Editing a minibinder against a cupin type-2 domain-containing protein

The binder covers a surface near the N-terminus of a cupin type-2 domain-containing protein: a short acidic helix, a proline-bearing loop and the edge of the strand that follows. It has 93 residues and meets this surface with three helices and a C-terminal loop. Nothing here is measured in a lab; the structures are predictions, and each effect is judged from the modelled interface.

Target: MPPIDLTETADALPEAWSSLPLGLPGPTALKVLRMDGRPLPPERHDAAEALLVLDGVLRLLVDGVPVELRAGQLFVVGAGVEHAVAPGSTGTLVLVEPAAAA

Starting binder: GDPARRAYRILREFARERREDLREKHRRALAAAESEEERREADRRRERLLRLSERYGALARKNYERDPEAWLRKYAGGDRGVPSRISSYPLPR

Predicted structure:
């Protein structure tokens, strides 16, 4: 199977903020999505997730505190920690999070 | 209206926007090309991206056909709603 170009993959996804699982084995999924500048409301999860910006910028609010990730930066949002996406987040975002249970 | 028909219409518009973006990127690549080799590479990249766009459009269609009303709730406000959360496609086969 050829290497996956993550930027091309994100560019080809019809929906922004909809992640594509890349099929990694085990309890953890690697996913990619396209960011389109639109904000997202606060949410939290039962498990930690890692957010890696491949290109562009991610403007997070972590418990209301701004956290800006640029290309090449990674941030791990802990289990139960509230986070939101501020306006202006664009580019390619890679996620590492638990695989869907069902 | 029929939720599946509404979801199809929204997804079709998203797909159109993606194809337009890919065409623009291709035009820029051709304008920047300095050799026939670079032009051929730009063409191959465009073809590859169009094939991916078709594949992921089909995957997204399978997603909304399974439960169109749930899919539509993600895009509150109708045909061009803003997503309310990050969602996930099913695993590709």

Every edit is on the binder. Each step modifies the template, meaning the best design so far, and is ranked against it.

Step 1. L11->F + S87->I. L11, in the first helix, rests on target P14. S87, in the C-terminal loop, pairs its backbone with target W17 and S19 and hydrogen-bonds to S18. The variant ranks far lower, with no reliable placement on the target. Isoleucine lacks serine's hydroxyl and may fit the strand edge poorly, but the two edits cannot be separated.

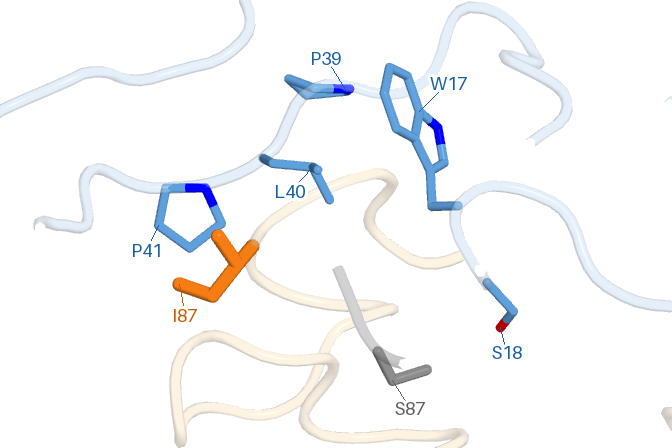
S87->I near target W17, S18 and L40, with the old side chain gray, the new one orange and the target blue. In every panel, a dashed line is a polar contact in that particular model; the text counts only contacts that most of the models share.

Step 2. K25->Y + L91->M. K25, in the first helix, forms a salt bridge with target D11, and loop residue L91 lies against target P21. This pair ranks far lower, and the binder's position becomes uncertain. Tyrosine cannot supply the positive charge that complements D11, which may contribute.

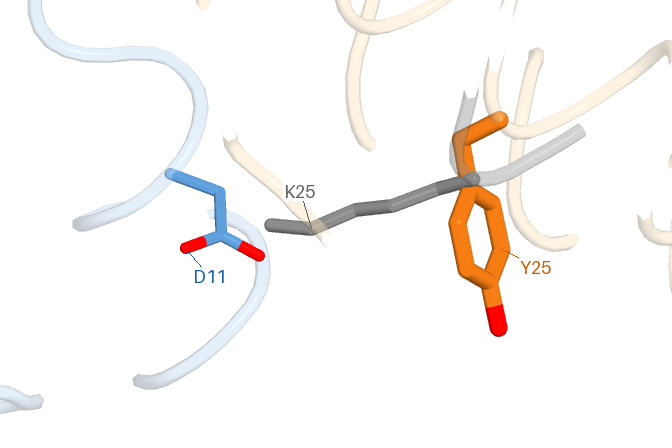
K25->Y beside target D11.

Step 3. Y56->W + A60->R + L91->M. In the second helix, Y56 covers target T9, A12, L13 and L20, while A60 just grazes P14 and E15. L91 touches target P21. The ranking falls steeply, and no dependable complex emerges. Two larger side chains a turn apart could crowd the target's surface.

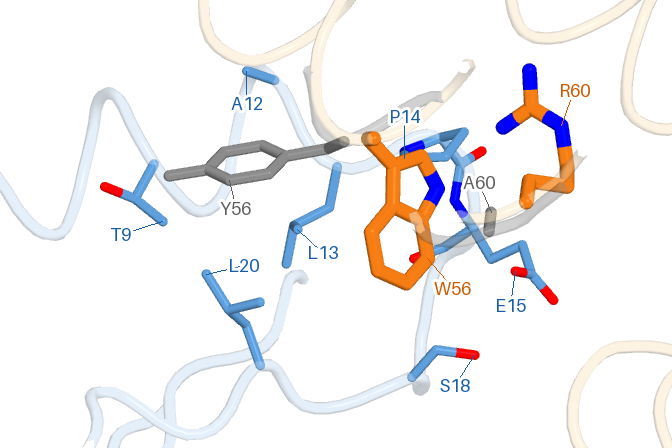
Y56->W and A60->R near target A12, L13, P14, E15 and L20.

Step 4. R18->Y + Y56->A + I86->P. R18, in the first helix, hydrogen-bonds to the backbone of target D11 and lies against L13, P14 and R34. Y56 covers the patch around target L13, and loop residue I86 meets target W17, L33 and L40. The design ranks far lower and has no trustworthy pose. With three contact sites disturbed together, no single cause stands out.

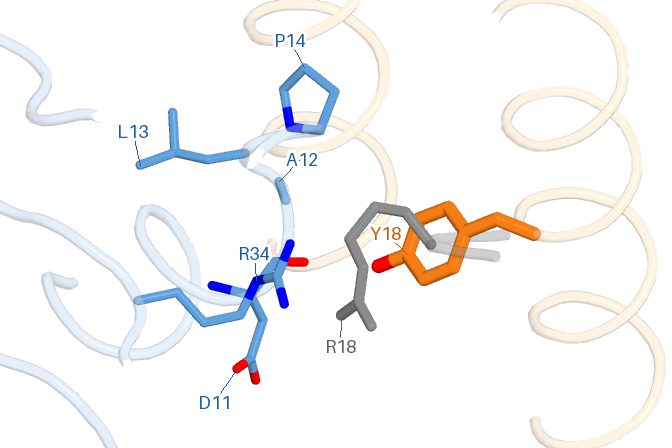
R18->Y near target D11, L13, P14 and R34.

Step 5. R18->E + R45->Q. R18 bonds to the backbone of target D11 but sits near the like charge of target R34. R45, in the second helix, forms a salt bridge with target E8. The result ranks far lower, without a settled pose. Any relief near R34 is probably outweighed by removing positive charges that face the acidic helix.

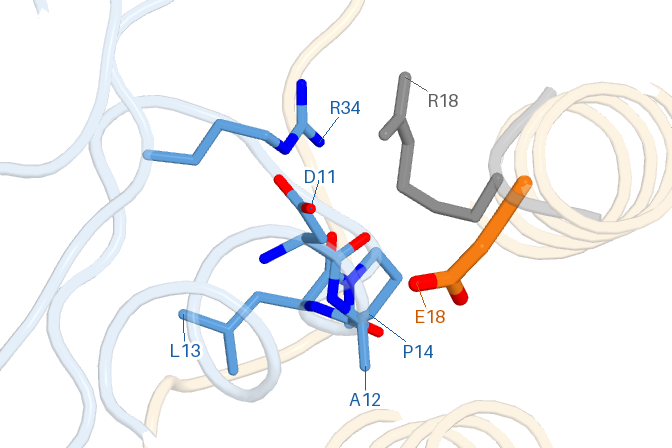
R18->E near target D11, P14 and R34.

Step 6. L11->F + Y56->F + L91->D. L11 touches target P14, Y56 covers target T9, A12, L13 and L20, and L91 touches target P21. The variant ranks higher and becomes the template. F11 and F56 keep their predecessors' partners, while D91 only brushes P21. Binder A15 now reaches P14, R45 adds a salt bridge to target D11 and R48 leans on target E8, although W71 and P83 lose contacts. Aromatic rings stack well on proline, and a largely nonpolar patch may suit a ring without a hydroxyl, but the gain belongs to the trio. The presence of F11 here points suspicion for step 1 toward S87->I.

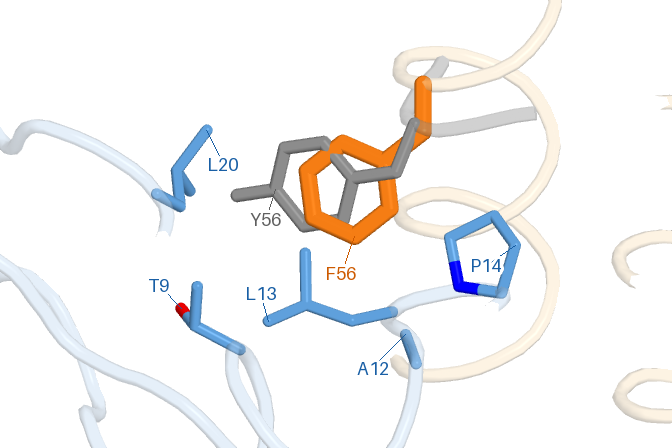
Y56->F against target T9, A12, L13 and L20.

Step 7. F56->L + S88->L. F56 spans the patch from target T9 to L20, and loop residue S88 lies loosely near target S19, P21 and K31. This design ranks lower. The binder shifts: L56 no longer reaches T9, L88 meets target P39 and L40, and binder F14 and A15 leave P14. The new hydrophobic contacts apparently do not repay the displacement.

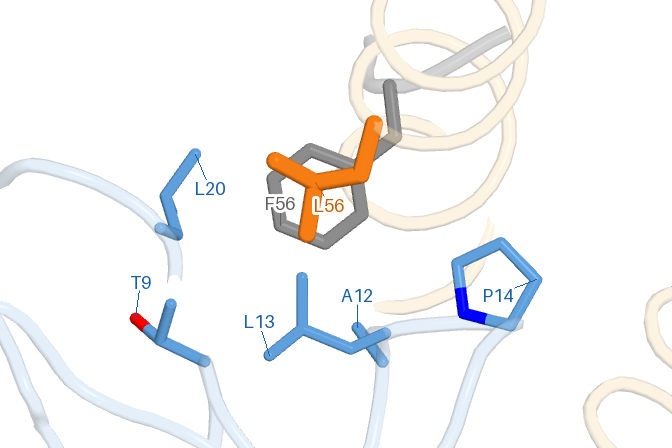
F56->L near target T9, A12, L13 and L20.

Step 8. R18->P + R85->E + I86->M. In this template R18 forms both a salt bridge and a backbone hydrogen bond with target D11. In the loop, R85 lies against target E43, and I86 against target W17 and L40. A far lower ranking follows, and the binder cannot be placed with confidence. Proline may distort the first helix, and E85 would bring like charges together.

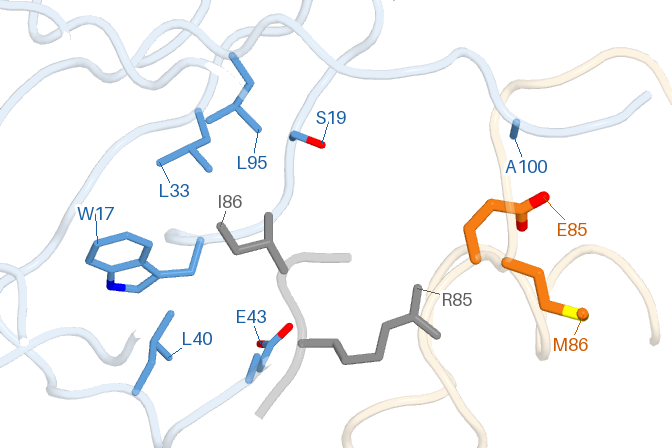
R85->E and I86->M near target W17, L33, L40 and E43.

Step 9. F11->Y + S84->V + S87->I. F11 rests on target P14, loop residue S84 touches target P41, and S87 hydrogen-bonds to target S18 and S19. The variant ranks far lower, with its pose unresolved. It shares S87->I with step 1, again suggesting a poor fit at the strand edge, though the other edits may matter.

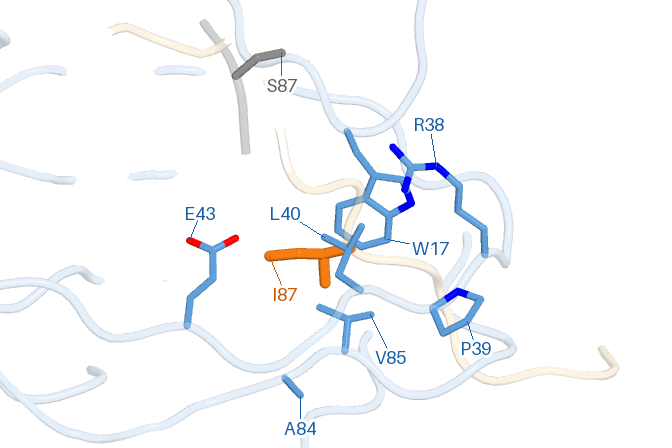
S87->I near target W17, R38, P39 and L40.

Step 10. F11->L + F56->G. The two rings cover target P14 and the patch around target L13, respectively. The design ranks lower. L11 still touches P14, but G56 makes only faint contact with L13 and P14. Binder S53 gains a hydrogen bond to the backbone of target A12, while the contacts that A15, R45 and R48 gained in step 6 disappear. Lost packing is a likely cost, yet the complex survives without a side chain at 56.

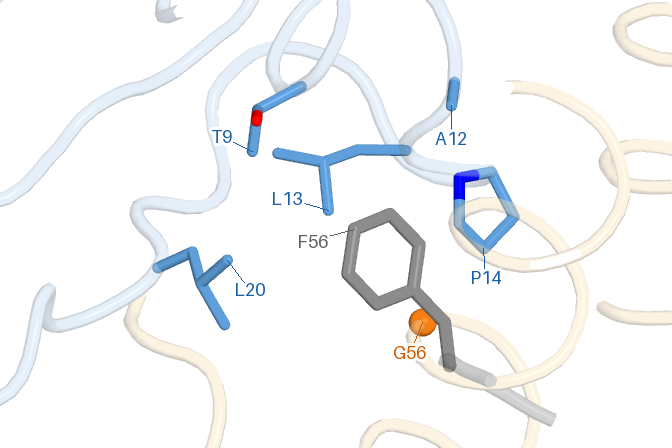
F56->G near target A12, L13, P14 and L20.

Step 11. L52->Q + Y75->I. L52, in the second helix, lies against target E8 and A12. Y75, in the third, touches and hydrogen-bonds to target E15. This combination ranks far lower and yields no credible pose. Isoleucine cannot donate that hydrogen bond, and glutamine is probably a poorer partner for the methyl group of A12.

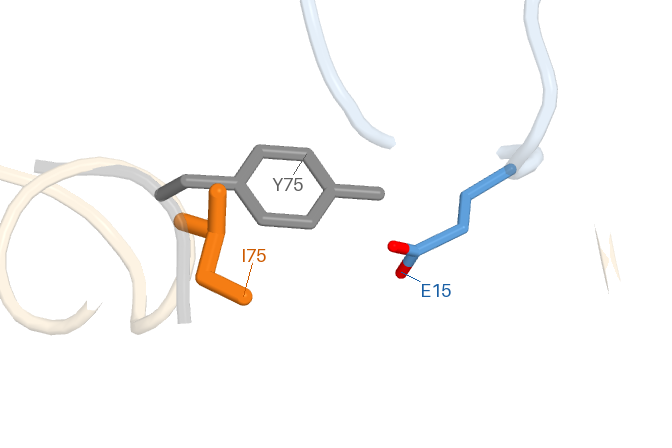
Y75->I beside target E15.

Step 12. D21->E + K74->R. Neither D21, in the first helix, nor K74, in the third, holds a consistent target contact in this template. The pair ranks higher and is carried forward. R74 forms a salt bridge with target E15 and a hydrogen bond to S18, as lysine does in the starting design, while binder E21 stays off the interface. Arginine's broad guanidinium group may hold both partners more steadily, though an indirect effect of E21 is possible.

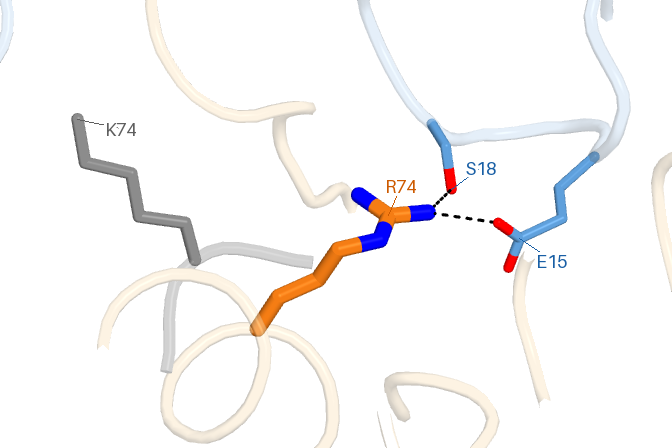
K74->R with target E15 and S18.

Step 13. F14->L + S87->I. F14, in the first helix, lies on target P14 and E15. S87 bonds to target W17, S18 and S19. The variant ranks lower. L14 retains both partners, but I87 keeps only the backbone pairing with S19, and binder R74 loses E15 and S18. Isoleucine is thus compatible with a pose here, but seems to thin the hydrogen-bond network around S18.

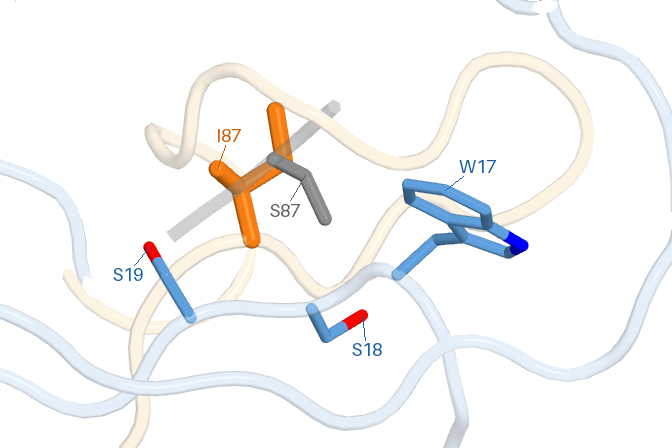
S87->I beside target W17, S18 and S19.

Step 14. L22->F + R85->Y + Y89->N. L22, in the first helix, touches target A12, and R85 touches target E43. Loop residue Y89 lies on target L13, S18 and L20, hydrogen-bonds to E15 and pairs its backbone with S19. The design ranks far lower. In a shifted pose, F22 meets target D11 and A12 and Y85 meets P14 and S18, but N89 has no stable contact. Losing tyrosine's combined packing and bonding is the likeliest cause, although it is not isolated.

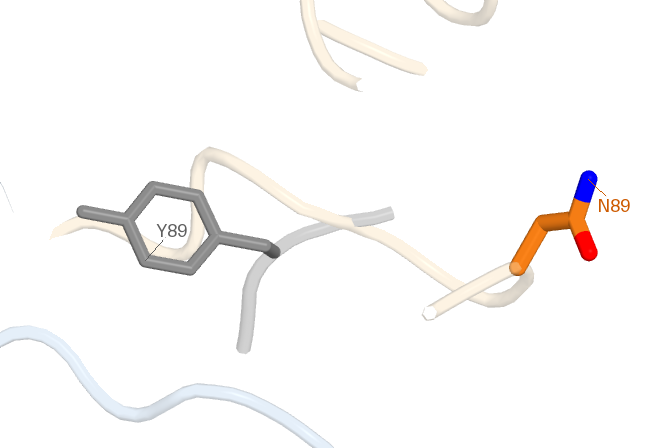
The binder edit Y89->N in close-up, with no target residues drawn.

Step 15. F11->L + F56->Y + R74->K. These residues contact target P14, the patch around target L13, and target E15 and S18, respectively; each edit restores the starting residue. The ranking is far lower. Y56 and K74 keep the same partners, but L11 moves to E15, binder F14 and A15 leave P14, and R45 loses target D11. Uncovering P14 may matter, though the contacts do not fully explain so large a drop.

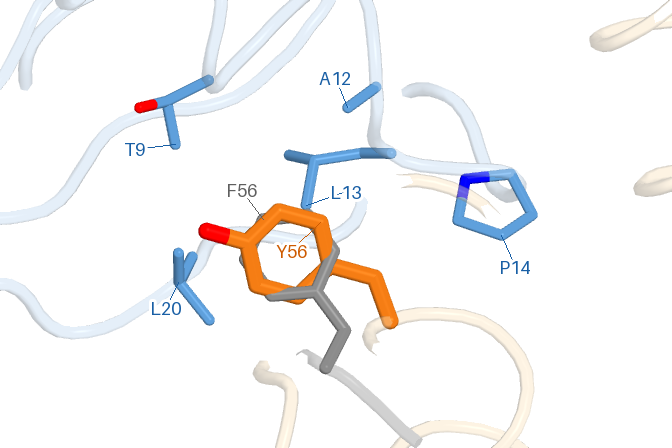
F56->Y against target T9, A12, L13 and L20.

Step 16. F11->M + A15->F + R93->A. F11 and A15 both touch target P14, and the terminal R93 skims target L24 and G26. The variant ranks far lower. F15 contacts P14, but M11 and A93 have no lasting partner, and binder F14 loses the proline. A bulky residue at 15 may push its helical neighbours away from it.

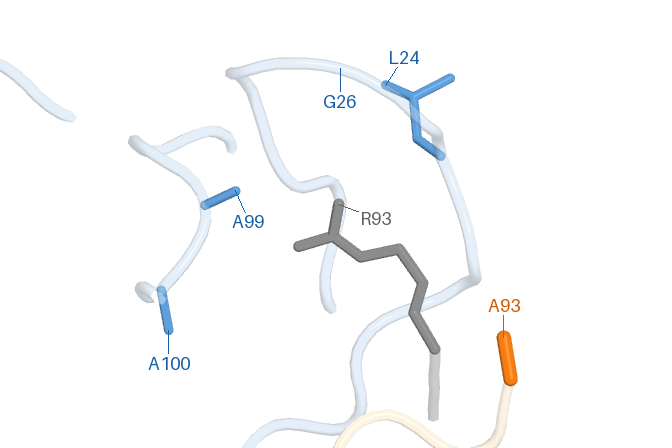
R93->A near target L24 and G26.

Step 17. R18->M + S53->P + R74->I. R18 forms a salt bridge with target D11, S53 in the second helix grazes target A12, and R74 bonds to target E15 and S18. This set ranks far lower, and no convincing complex is predicted. Both charge pairings become impossible, and proline may also kink the helix.

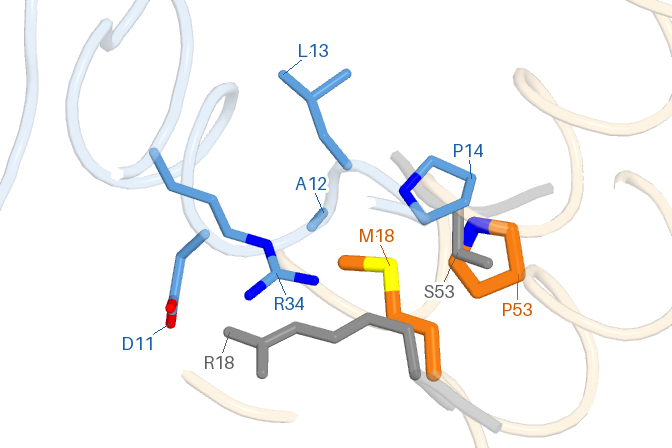
R18->M and S53->P near target D11, A12, P14 and R34.

Step 18. L52->Q + R93->M. L52 rests on target E8 and A12, while R93 has only slight contact with target L24 and G26. The design ranks far lower. The pose shifts, Q52 keeps only A12, and M93 has no steady partner. Binder R48, F56 and R74 also lose contacts. Since step 11 shares L52->Q, a nonpolar residue here may help seat the second helix.

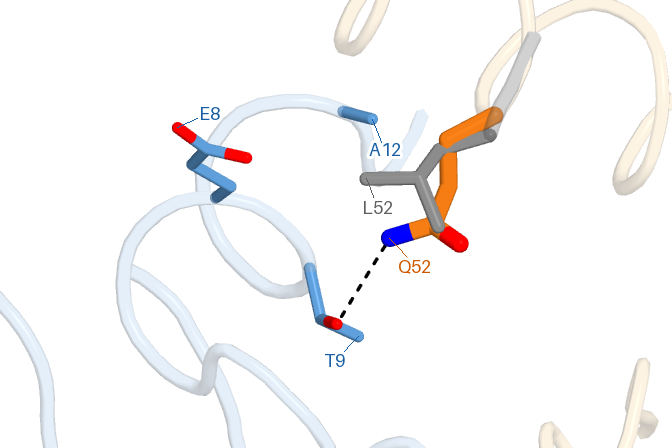
L52->Q near target E8, T9 and A12.

The best design is the template from step 12, carrying L11->F + D21->E + Y56->F + K74->R + L91->D. It ranks far higher than the start, and its interface is predicted with confidence.

Final binder: GDPARRAYRIFREFARERREELREKHRRALAAAESEEERREADRRRERLLRLSERFGALARKNYERDPEAWLRRYAGGDRGVPSRISSYPDPR

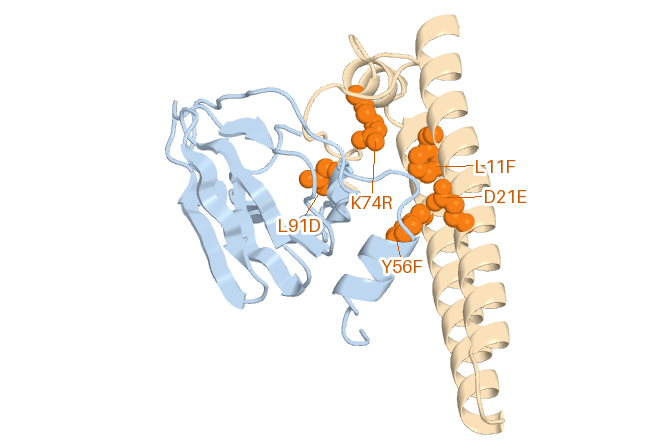
The final complex, with the target pale blue, the binder pale orange and side chains that differ from the start as orange spheres.

The predictions favor a binder that sets positive charge against the target's acidic residues: R45 and R48 at E8, R18, K25 and R45 at D11, and R74 at E15, supported by the hydroxyl of Y75. They favor nonpolar cover between these charges, with binder F11, F14 and a small A15 around target P14, L22 and L52 on target A12, and F56 over target L13 and L20. At the strand edge, the preferred loop places I86 on target W17 and L40, a small hydrogen-bonding S87 beside target S18 and S19, and Y89 where it can both pack and bond to E15. Binder position 91 needs no hydrophobic side chain in this design.

The predictions disfavor removing the basic residues, putting proline in the contacting helices, making position 52 polar, shrinking 56 or 89, and adding bulk at 15, 60, 87 or 88. Every step combines edits, so these preferences are inferences from groups of changes.